Designing a nanobody against a CAP domain-containing protein

The target, a CAP domain-containing protein or one domain of it: MWSCKLEAAAESHSQDMAANDYFSHTGPNGAGIEQRVDNQDYVWQAVGENIAAGHTSVSAMVGGWLESPGHCRHIMNDTFTEMGMAKAEDSESRYSTYWTQTLGNPR

The starting nanobody: QVQLQESGGGLVQAGGSLRLSCAASGRTDSIRTMGWFRQAPGKEREFVAAILLSDGRSYDADSVKGRFAISRDNAKNTVYLQMNSLKPEDTAVYYCAASELFLSTGRESFFDYWGQGTQVTVSS

Predicted complex (target, then binder):
């Protein structure tokens, strides 16, 4: 199921990665997924995150995640019942496109 | 694979204190949440407390709130359960548990790895 709150958390992270030219689950100030979803008032029992960079289509990006064991485990994990996803672009950044998928099980 | 080893259990008088330790070994870089459950004779296993290894936020069951405190030492891959003001009702086998997920719940099914348990007995 799609969650607008998880989408907003994903968008915030993708935009931060693009604007500050980094590729990591942890932002420059140490912020992680738990803070990002809290900032969107998402009340959760479980959360997880996948990130990708350099892809220009959703299908190519998801395909790359499904071929990666760590990312695939998050996608296939039946604990998560909700998700959101967002892309950000910055032509001045190393990878140009940044994707975040945020997965959740709400309270 | 991740292995969890509990220590610190034992016999204690009501009103006393104990500190449990749980050391994680193996592929610990994927662990996000660690915590404790307990099972008294004839009862279902119940959640006690857990901590996020990333930022140290913690959460606990109402039955132990204010009496037990969970903490972590990431350098040692170890979490601790400080148990104060112990009551006979706290008598149980205490299990360390760990999850690859960021959790804010004590649902048993969300924890992937389990220790063998350590006995805590509180005498009246």
């Amino acid at each position: 199921m799609w969650s607008c709150k998880l989408e907003a958390a994903a968008e915030s992270h993708s935009q931060d990665m693009a604007a500050n030219d980094y590729f990591s689950h942890t932002g420059p100030n140490g912020a992680g997924i738990e803070q990002r979803v809290d900032n969107q008032d998402y009340v959760w029992q479980a959360v997880g995150e996948n990130i990708a960079a350099g892809h220009t289509s959703v299908s190519a990006m998801v395909g790359g995640w499904l071929e990666s064991p760590g990312h695939c485990r998050h996608i296939m994990n039946d604990t998560f019942t909700e998700m959101g996803m967002a892309k950000a672009e910055d032509s001045e950044s190393r990878y140009s496109t940044y994707w975040t998928q945020t997965l959740g099980n709400p309270r | 694979q991740v292995q969890l080893q509990e220590s610190g259990g034992g016999l204690v008088q009501a009103g006393g204190s104990l500190r449990l330790s749980c050391a994680a070994s193996g592929r610990t870089d994927s662990i996000r949440t660690m915590g404790w459950f307990r099972q008294a004779p004839g009862k279902e296993r119940e959640f006690v407390a857990a901590i996020l290894l990333s930022d140290g936020r913690s959460y606990d069951a109402d039955s132990v709130k204010g009496r037990f405190a969970i903490s972590r030492d990431n350098a040692k891959n170890t979490v601790y359960l400080q148990m104060n003001s112990l009551k006979p009702e706290d008598t149980a086998v205490y299990y360390c548990a760990a999850s690859e997920l960021f959790l804010s719940t004590g649902r048993e099914s969300f924890f992937d790895y389990w220790g063998q348990g350590t006995q805590v007995t509180v005498s009246s």

The target's site includes helical residues (Ile33, Glu34, Asp38, Gly70, Arg73, His74), strand residues (Gln45, Ala46, Val47) and loop residues (Trp44, Thr79, Phe80, Arg107). The nanobody approaches it with its CDR2 and CDR3 loops. Numbering is sequential along each chain, with no antibody scheme applied.

All structures and binding effects described here are predictions, and nothing has been measured. Each candidate carries replacements in the nanobody and is compared with the baseline, the best design up to that point.

1. What does Asp55→Ser do in CDR2? It is computed to be favorable. Aspartate holds a negative charge close to the target's Glu34, whereas the neutral serine forms a hydrogen bond with that residue. Trading repulsion for a hydrogen bond probably explains the gain, although contacts also shift nearby, with the binder's Arg57 moving from Glu34 to the target's Trp44. Ser55 enters the baseline.

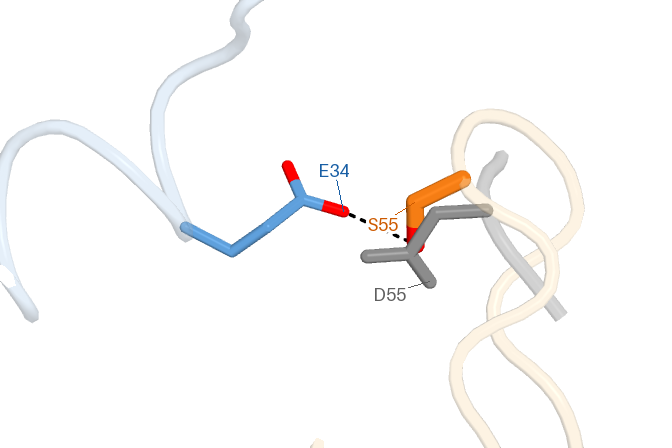
Asp55→Ser beside the target's Glu34, with the old side chain in gray, the new one in orange and the target in blue. Throughout, dashed lines are the polar contacts of just the one model drawn; a bond that most other predictions lack is treated as absent in the text.

2. How does Ser54→Val + Ser104→Thr compare? The pair scores above the baseline. In CDR2, Val54 gives up serine's hydrogen bond to the target's Glu34 and only grazes it. In CDR3, Thr104 keeps serine's hydrogen bonds to the target's Arg107 and to the backbone of Trp44 and Gln45. The binder's Leu52 and Phe102 settle against Trp44 as Arg57 leaves it. Better nonpolar packing may be responsible, but neither replacement can be credited alone. Both are carried forward.

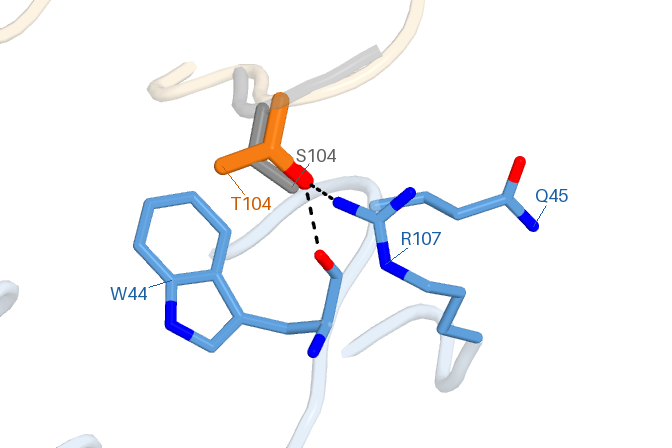
Ser104→Thr with the target's Trp44, Gln45 and Arg107.

3. What follows from Ser55→Arg? This replacement is predicted to be harmful. Arginine lies along the target's Glu34 and Gln35, losing serine's hydrogen bond and forming no salt bridge in return. An opposite charge is apparently less useful here than a short side chain that places a polar group correctly. Ser55 stays.

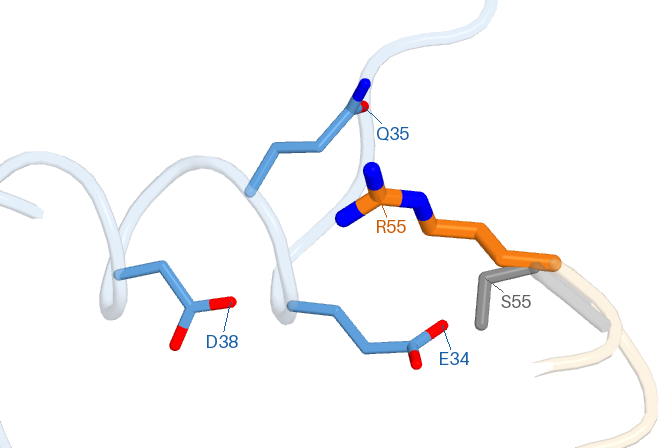
Ser55→Arg with the target's Glu34, Gln35 and Asp38.

4. What is the effect of Leu103→Ile in CDR3? The candidate scores far below the baseline. Leucine rests against the target's Ala46, while isoleucine only brushes Trp44, Gln45 and Ala46, and the binder's Leu52 loses touch with Trp44. The two side chains are equal in size, so shape is the likely issue: isoleucine branches closer to the backbone and seems unable to sit as leucine does. Leu103 is kept.

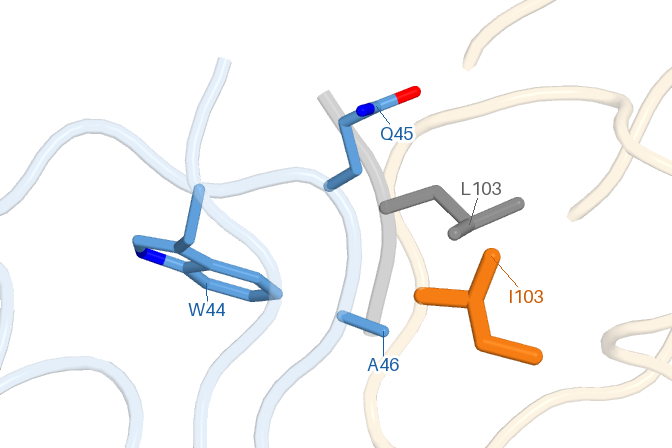
Leu103→Ile with the target's Trp44, Gln45 and Ala46.

5. How does Phe110→Gly fare? It is computed to be strongly unfavorable. This CDR3 phenylalanine covers the target's Ala46 and Thr79, and with glycine the complex can no longer be modelled reliably. Removing the ring presumably uncovers that surface and may also loosen the loop. The baseline retains Phe110.

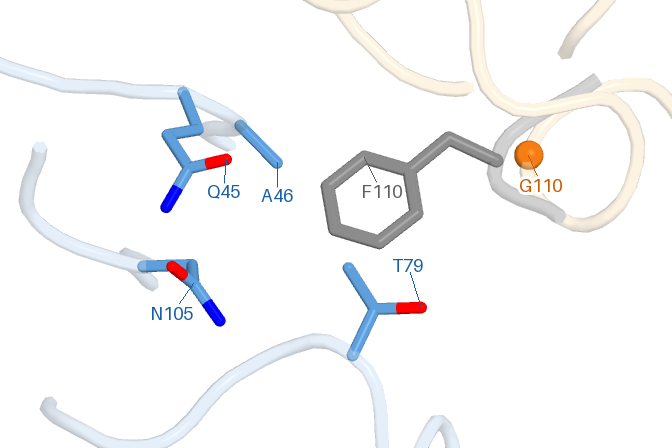
Phe110→Gly with the target's Gln45, Ala46, Thr79 and Asn105.

6. What comes of Ser55→Asp + Thr104→Arg? Together they are predicted to be very harmful. Asp55 brings back the negative charge beside the target's Glu34. Arg104 gains a salt bridge to the target's Asp38, but loses threonine's side-chain hydrogen bonds to Arg107 and the Trp44 backbone. The binder's Leu52 also parts from Glu34 and Trp44. Candidate 1 suggests that aspartate accounts for some of the loss, while arginine's share is unknown. Neither is adopted.

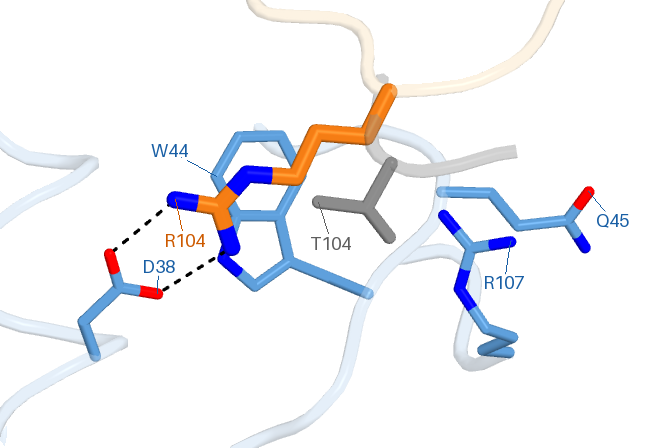
Thr104→Arg with the target's Asp38, Trp44, Gln45 and Arg107.

7. Where does Leu101→Ser + Phe102→Met place? It scores well below the baseline, by a large margin. Ser101 still meets the target's Phe80 but no longer reaches Thr79. Met102 preserves the backbone hydrogen bond to the target's Val47 but loses the ring's contact with Ile33. The binder's Leu52 withdraws too, and a new salt bridge from its Arg57 to the target's Glu34 does not compensate. Thinner hydrophobic coverage is a plausible cause, though the two CDR3 replacements cannot be separated. Both are dropped.

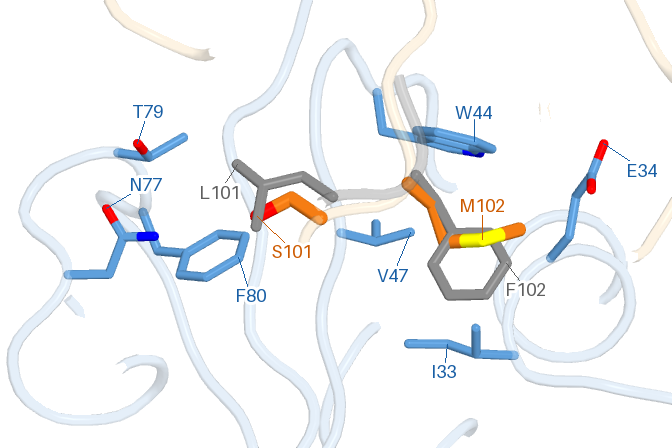
Leu101→Ser + Phe102→Met with the target's Ile33, Glu34, Trp44, Val47, Thr79 and Phe80.

8. What happens with Leu103→Phe? The replacement is computed to be highly unfavorable. Where leucine fits against the target's Ala46, phenylalanine leaves the binding arrangement uncertain, so there are no new contacts to interpret. Taken with the isoleucine result, this suggests a space that demands a particular shape, with hydrophobicity alone being insufficient. Leu103 remains.

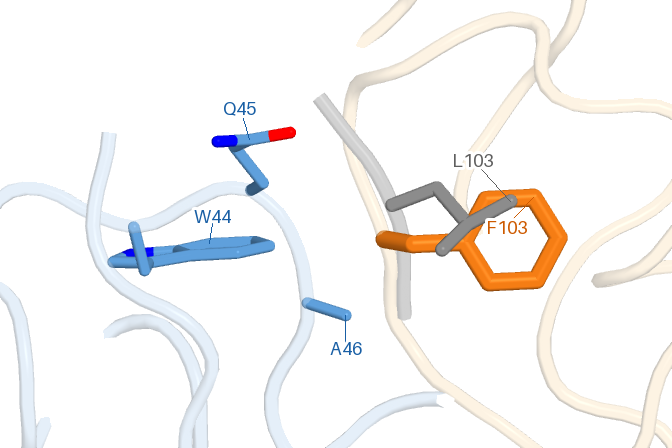
Leu103→Phe with the target's Trp44, Gln45 and Ala46.

9. What does Thr104→Gly change? It is predicted to be harmful. Glycine keeps the backbone hydrogen bonds to the target's Gln45 and Arg107, but has no hydroxyl to bond with Arg107 or the Trp44 backbone. Position 104, Leu52 and Phe102 of the binder all lose contact with Trp44. The binder's Phe110 picks up the target's Gln45 and Asn105, apparently without making up the difference. Thr104 stays.

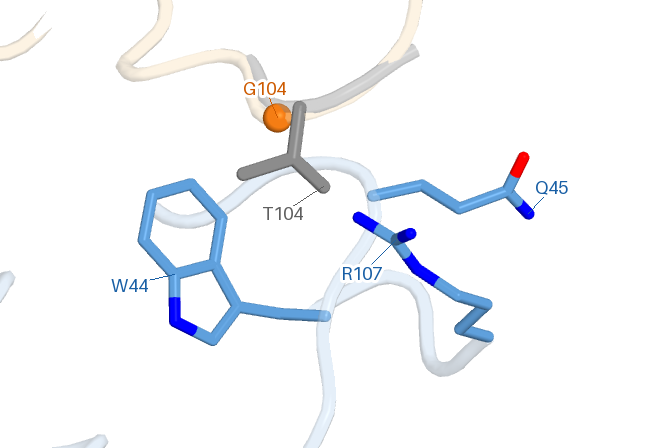
Thr104→Gly with the target's Trp44, Gln45 and Arg107.

10. What is the result of Arg107→Pro in the binder's CDR3? This candidate scores far below the baseline. The arginine makes only glancing contact with the target's Gln45, yet with proline no dependable complex emerges. So light a contact does not explain the loss. Proline restricts the backbone and lacks an amide hydrogen, so it may distort the loop that presents the neighboring residues. The binder keeps its arginine.

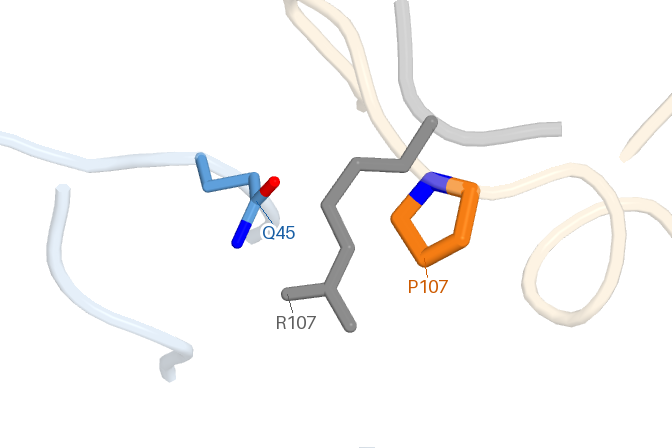
The binder's Arg107→Pro near the target's Gln45.

11. How does Glu100→Asp turn out? It is predicted to be harmless, with no clear gain either. The CDR3 glutamate forms a salt bridge with the target's Arg73, while the shorter aspartate makes no consistent contact with the target. That bridge seems to contribute little, as is common for charge pairs exposed to water. The baseline keeps Glu100.

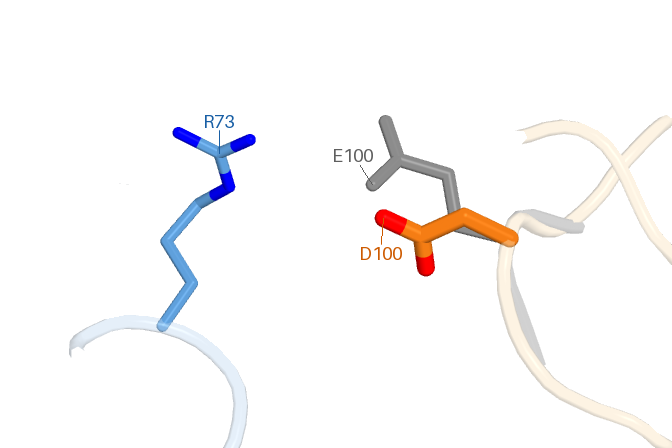
Glu100→Asp near the target's Arg73.

12. What does Leu101→Ile do? This one is computed to be favorable. Leucine touches the target's Thr79 and Phe80, whereas isoleucine keeps Phe80 and exchanges Thr79 for His74. Its branching may fit better against these two rings. The same replacement scores far below the baseline at position 103, which shows how much depends on local geometry. Ile101 joins the baseline.

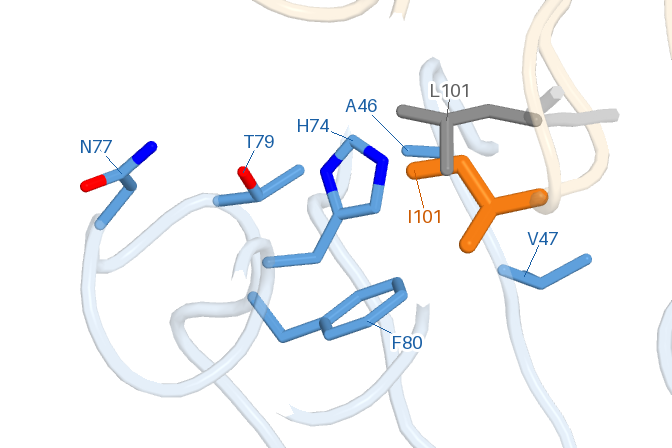
Leu101→Ile with the target's Ala46, Val47, His74, Thr79 and Phe80.

13. What about Phe110→Ile + Phe111→Val? The combination is predicted to be severely harmful. In the baseline, Phe110 lies over the target's Ala46 and Thr79, and Phe111 just skims Arg73. With both rings replaced by smaller branched side chains, the nanobody cannot be placed with confidence. This agrees with a need for the ring at 110, as candidate 5 suggests, but the loss of Phe111 may contribute as well. Both phenylalanines stay.

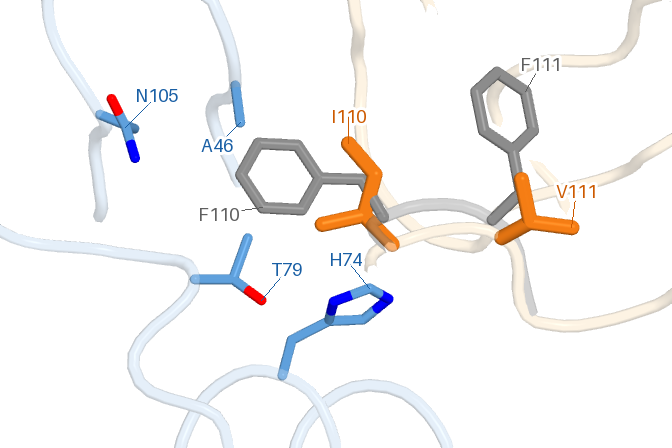
Phe110→Ile + Phe111→Val laid onto the earlier design's pose, with the target's Ala46, His74, Thr79 and Asn105.

14. How does Thr104→Gly fare now that Ile101 is present? It again scores below the baseline. Here threonine has no hydrogen bonds to the target's Arg107, and glycine actually gains one through its backbone. What glycine loses on both occasions is the contact with the target's Trp44 and the hydrogen bond to its backbone, which points to these as the side chain's main contribution. Thr104 is retained.

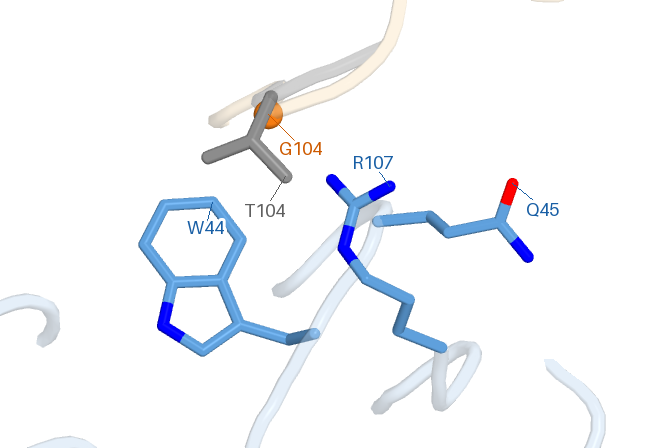
Thr104→Gly in the Ile101 design, with the target's Trp44, Gln45 and Arg107.

15. What effect does Phe102→Tyr have? It is computed to be about neutral. Tyrosine meets the same target residues as phenylalanine (Ile33, Glu34, Trp44 and Val47) and keeps the backbone hydrogen bond to Val47. The added hydroxyl finds no hydrogen-bond partner on the target, so the shared ring probably does the work. Phe102 remains in the baseline.

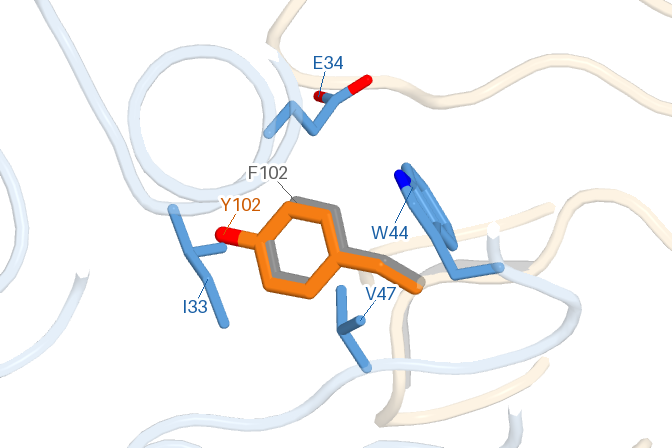
Phe102→Tyr with the target's Ile33, Glu34, Trp44 and Val47.

16. How does Ser99→Met + Leu103→Arg compare? The pair is computed to be strongly unfavorable. Originally, Ser99 in CDR3 lightly touches the target's His74 and Leu103 sits against Ala46, while the candidate yields no trustworthy arrangement. A long, charged arginine seems ill suited to the small nonpolar Ala46, and methionine may crowd position 99, but their effects cannot be told apart. Neither is carried forward.

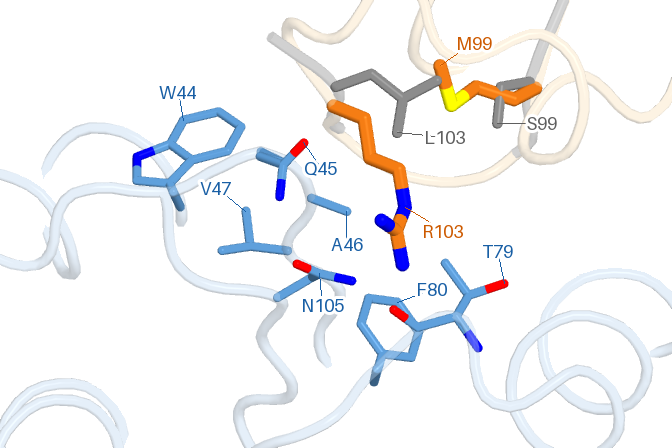
Ser99→Met + Leu103→Arg laid onto the earlier design's pose, with the target's Trp44, Gln45, Ala46, Val47, Thr79 and Phe80.

17. What follows from Leu52→Thr + Leu103→Glu? The candidate scores far below the baseline. It removes the CDR2 leucine that leans on the target's Glu34 and the CDR3 leucine that leans on Ala46, and its position on the target becomes uncertain. Burying a charge at 103 would be costly, and every candidate altered there scores poorly, so the result says little about Thr52 itself. Both leucines are kept.

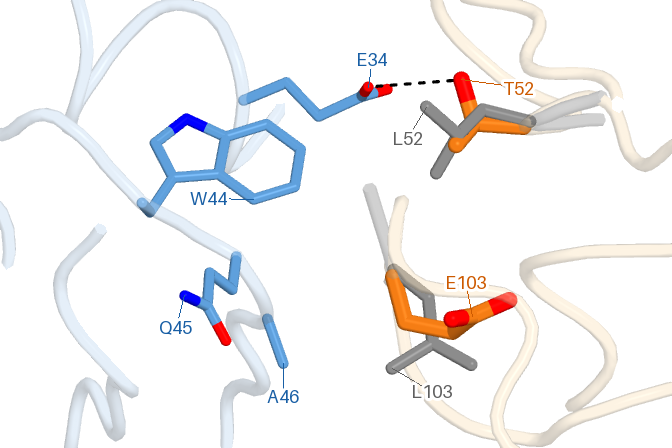
Leu52→Thr + Leu103→Glu with the target's Glu34, Trp44, Gln45 and Ala46.

18. What does Ser99→Lys do? It is predicted to be very harmful. Serine only grazes the target's His74, and lysine only grazes Thr79, but the neighbors change more. The binder's Ile101 shifts from His74 to Thr79, and its Asp112 loses a hydrogen bond to His74. A long side chain at 99 may displace them, which would also fit the methionine in candidate 16. Ser99 stays.

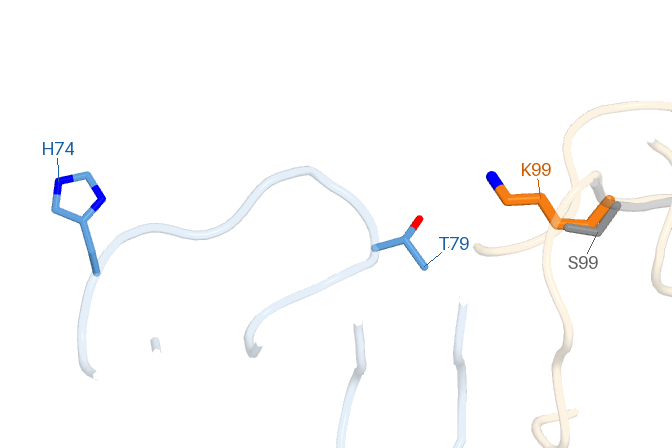
Ser99→Lys with the target's His74 and Thr79.

The best design overall is candidate 12, which carries Ser54→Val + Asp55→Ser + Leu101→Ile + Ser104→Thr. It scores far above the starting nanobody, and its interface is predicted with confidence.

Its sequence: QVQLQESGGGLVQAGGSLRLSCAASGRTDSIRTMGWFRQAPGKEREFVAAILLVSGRSYDADSVKGRFAISRDNAKNTVYLQMNSLKPEDTAVYYCAASEIFLTTGRESFFDYWGQGTQVTVSS

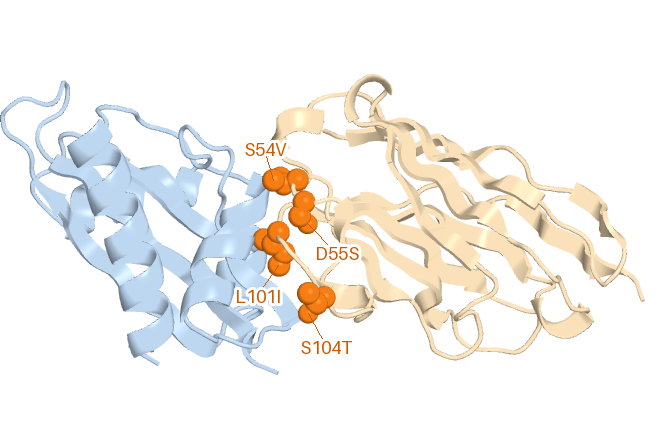
The whole final complex, with the target in pale blue, the binder in pale orange and the side chains that differ from the start as orange spheres.

For this target, the predictions favor an interface carried mainly by CDR3, with backbone hydrogen bonds from binder positions 102 and 104 to the target's Val47 and Gln45. Around them, they favor isoleucine at 101 against His74 and Phe80, phenylalanine or tyrosine at 102 against Ile33, Glu34, Trp44 and Val47, leucine at 103 against Ala46, and phenylalanine at 110 over Ala46 and Thr79. Position 104 does best with a small hydroxyl-bearing side chain, such as threonine, that bonds to the Trp44 backbone. In CDR2, a neutral serine at 55 suits the target's Glu34. The final model also pairs the binder's Arg57 with Asp38 and its Asp112 with Arg73 and His74, though neither is varied.

The predictions argue against aspartate or arginine at 55, long side chains at 99, any of the tested alternatives to Leu103, glycine at 104, proline at the binder's 107 and loss of the ring at 110. Overall, they favor closely fitting nonpolar side chains and short, well-placed hydrogen bonds over added charge.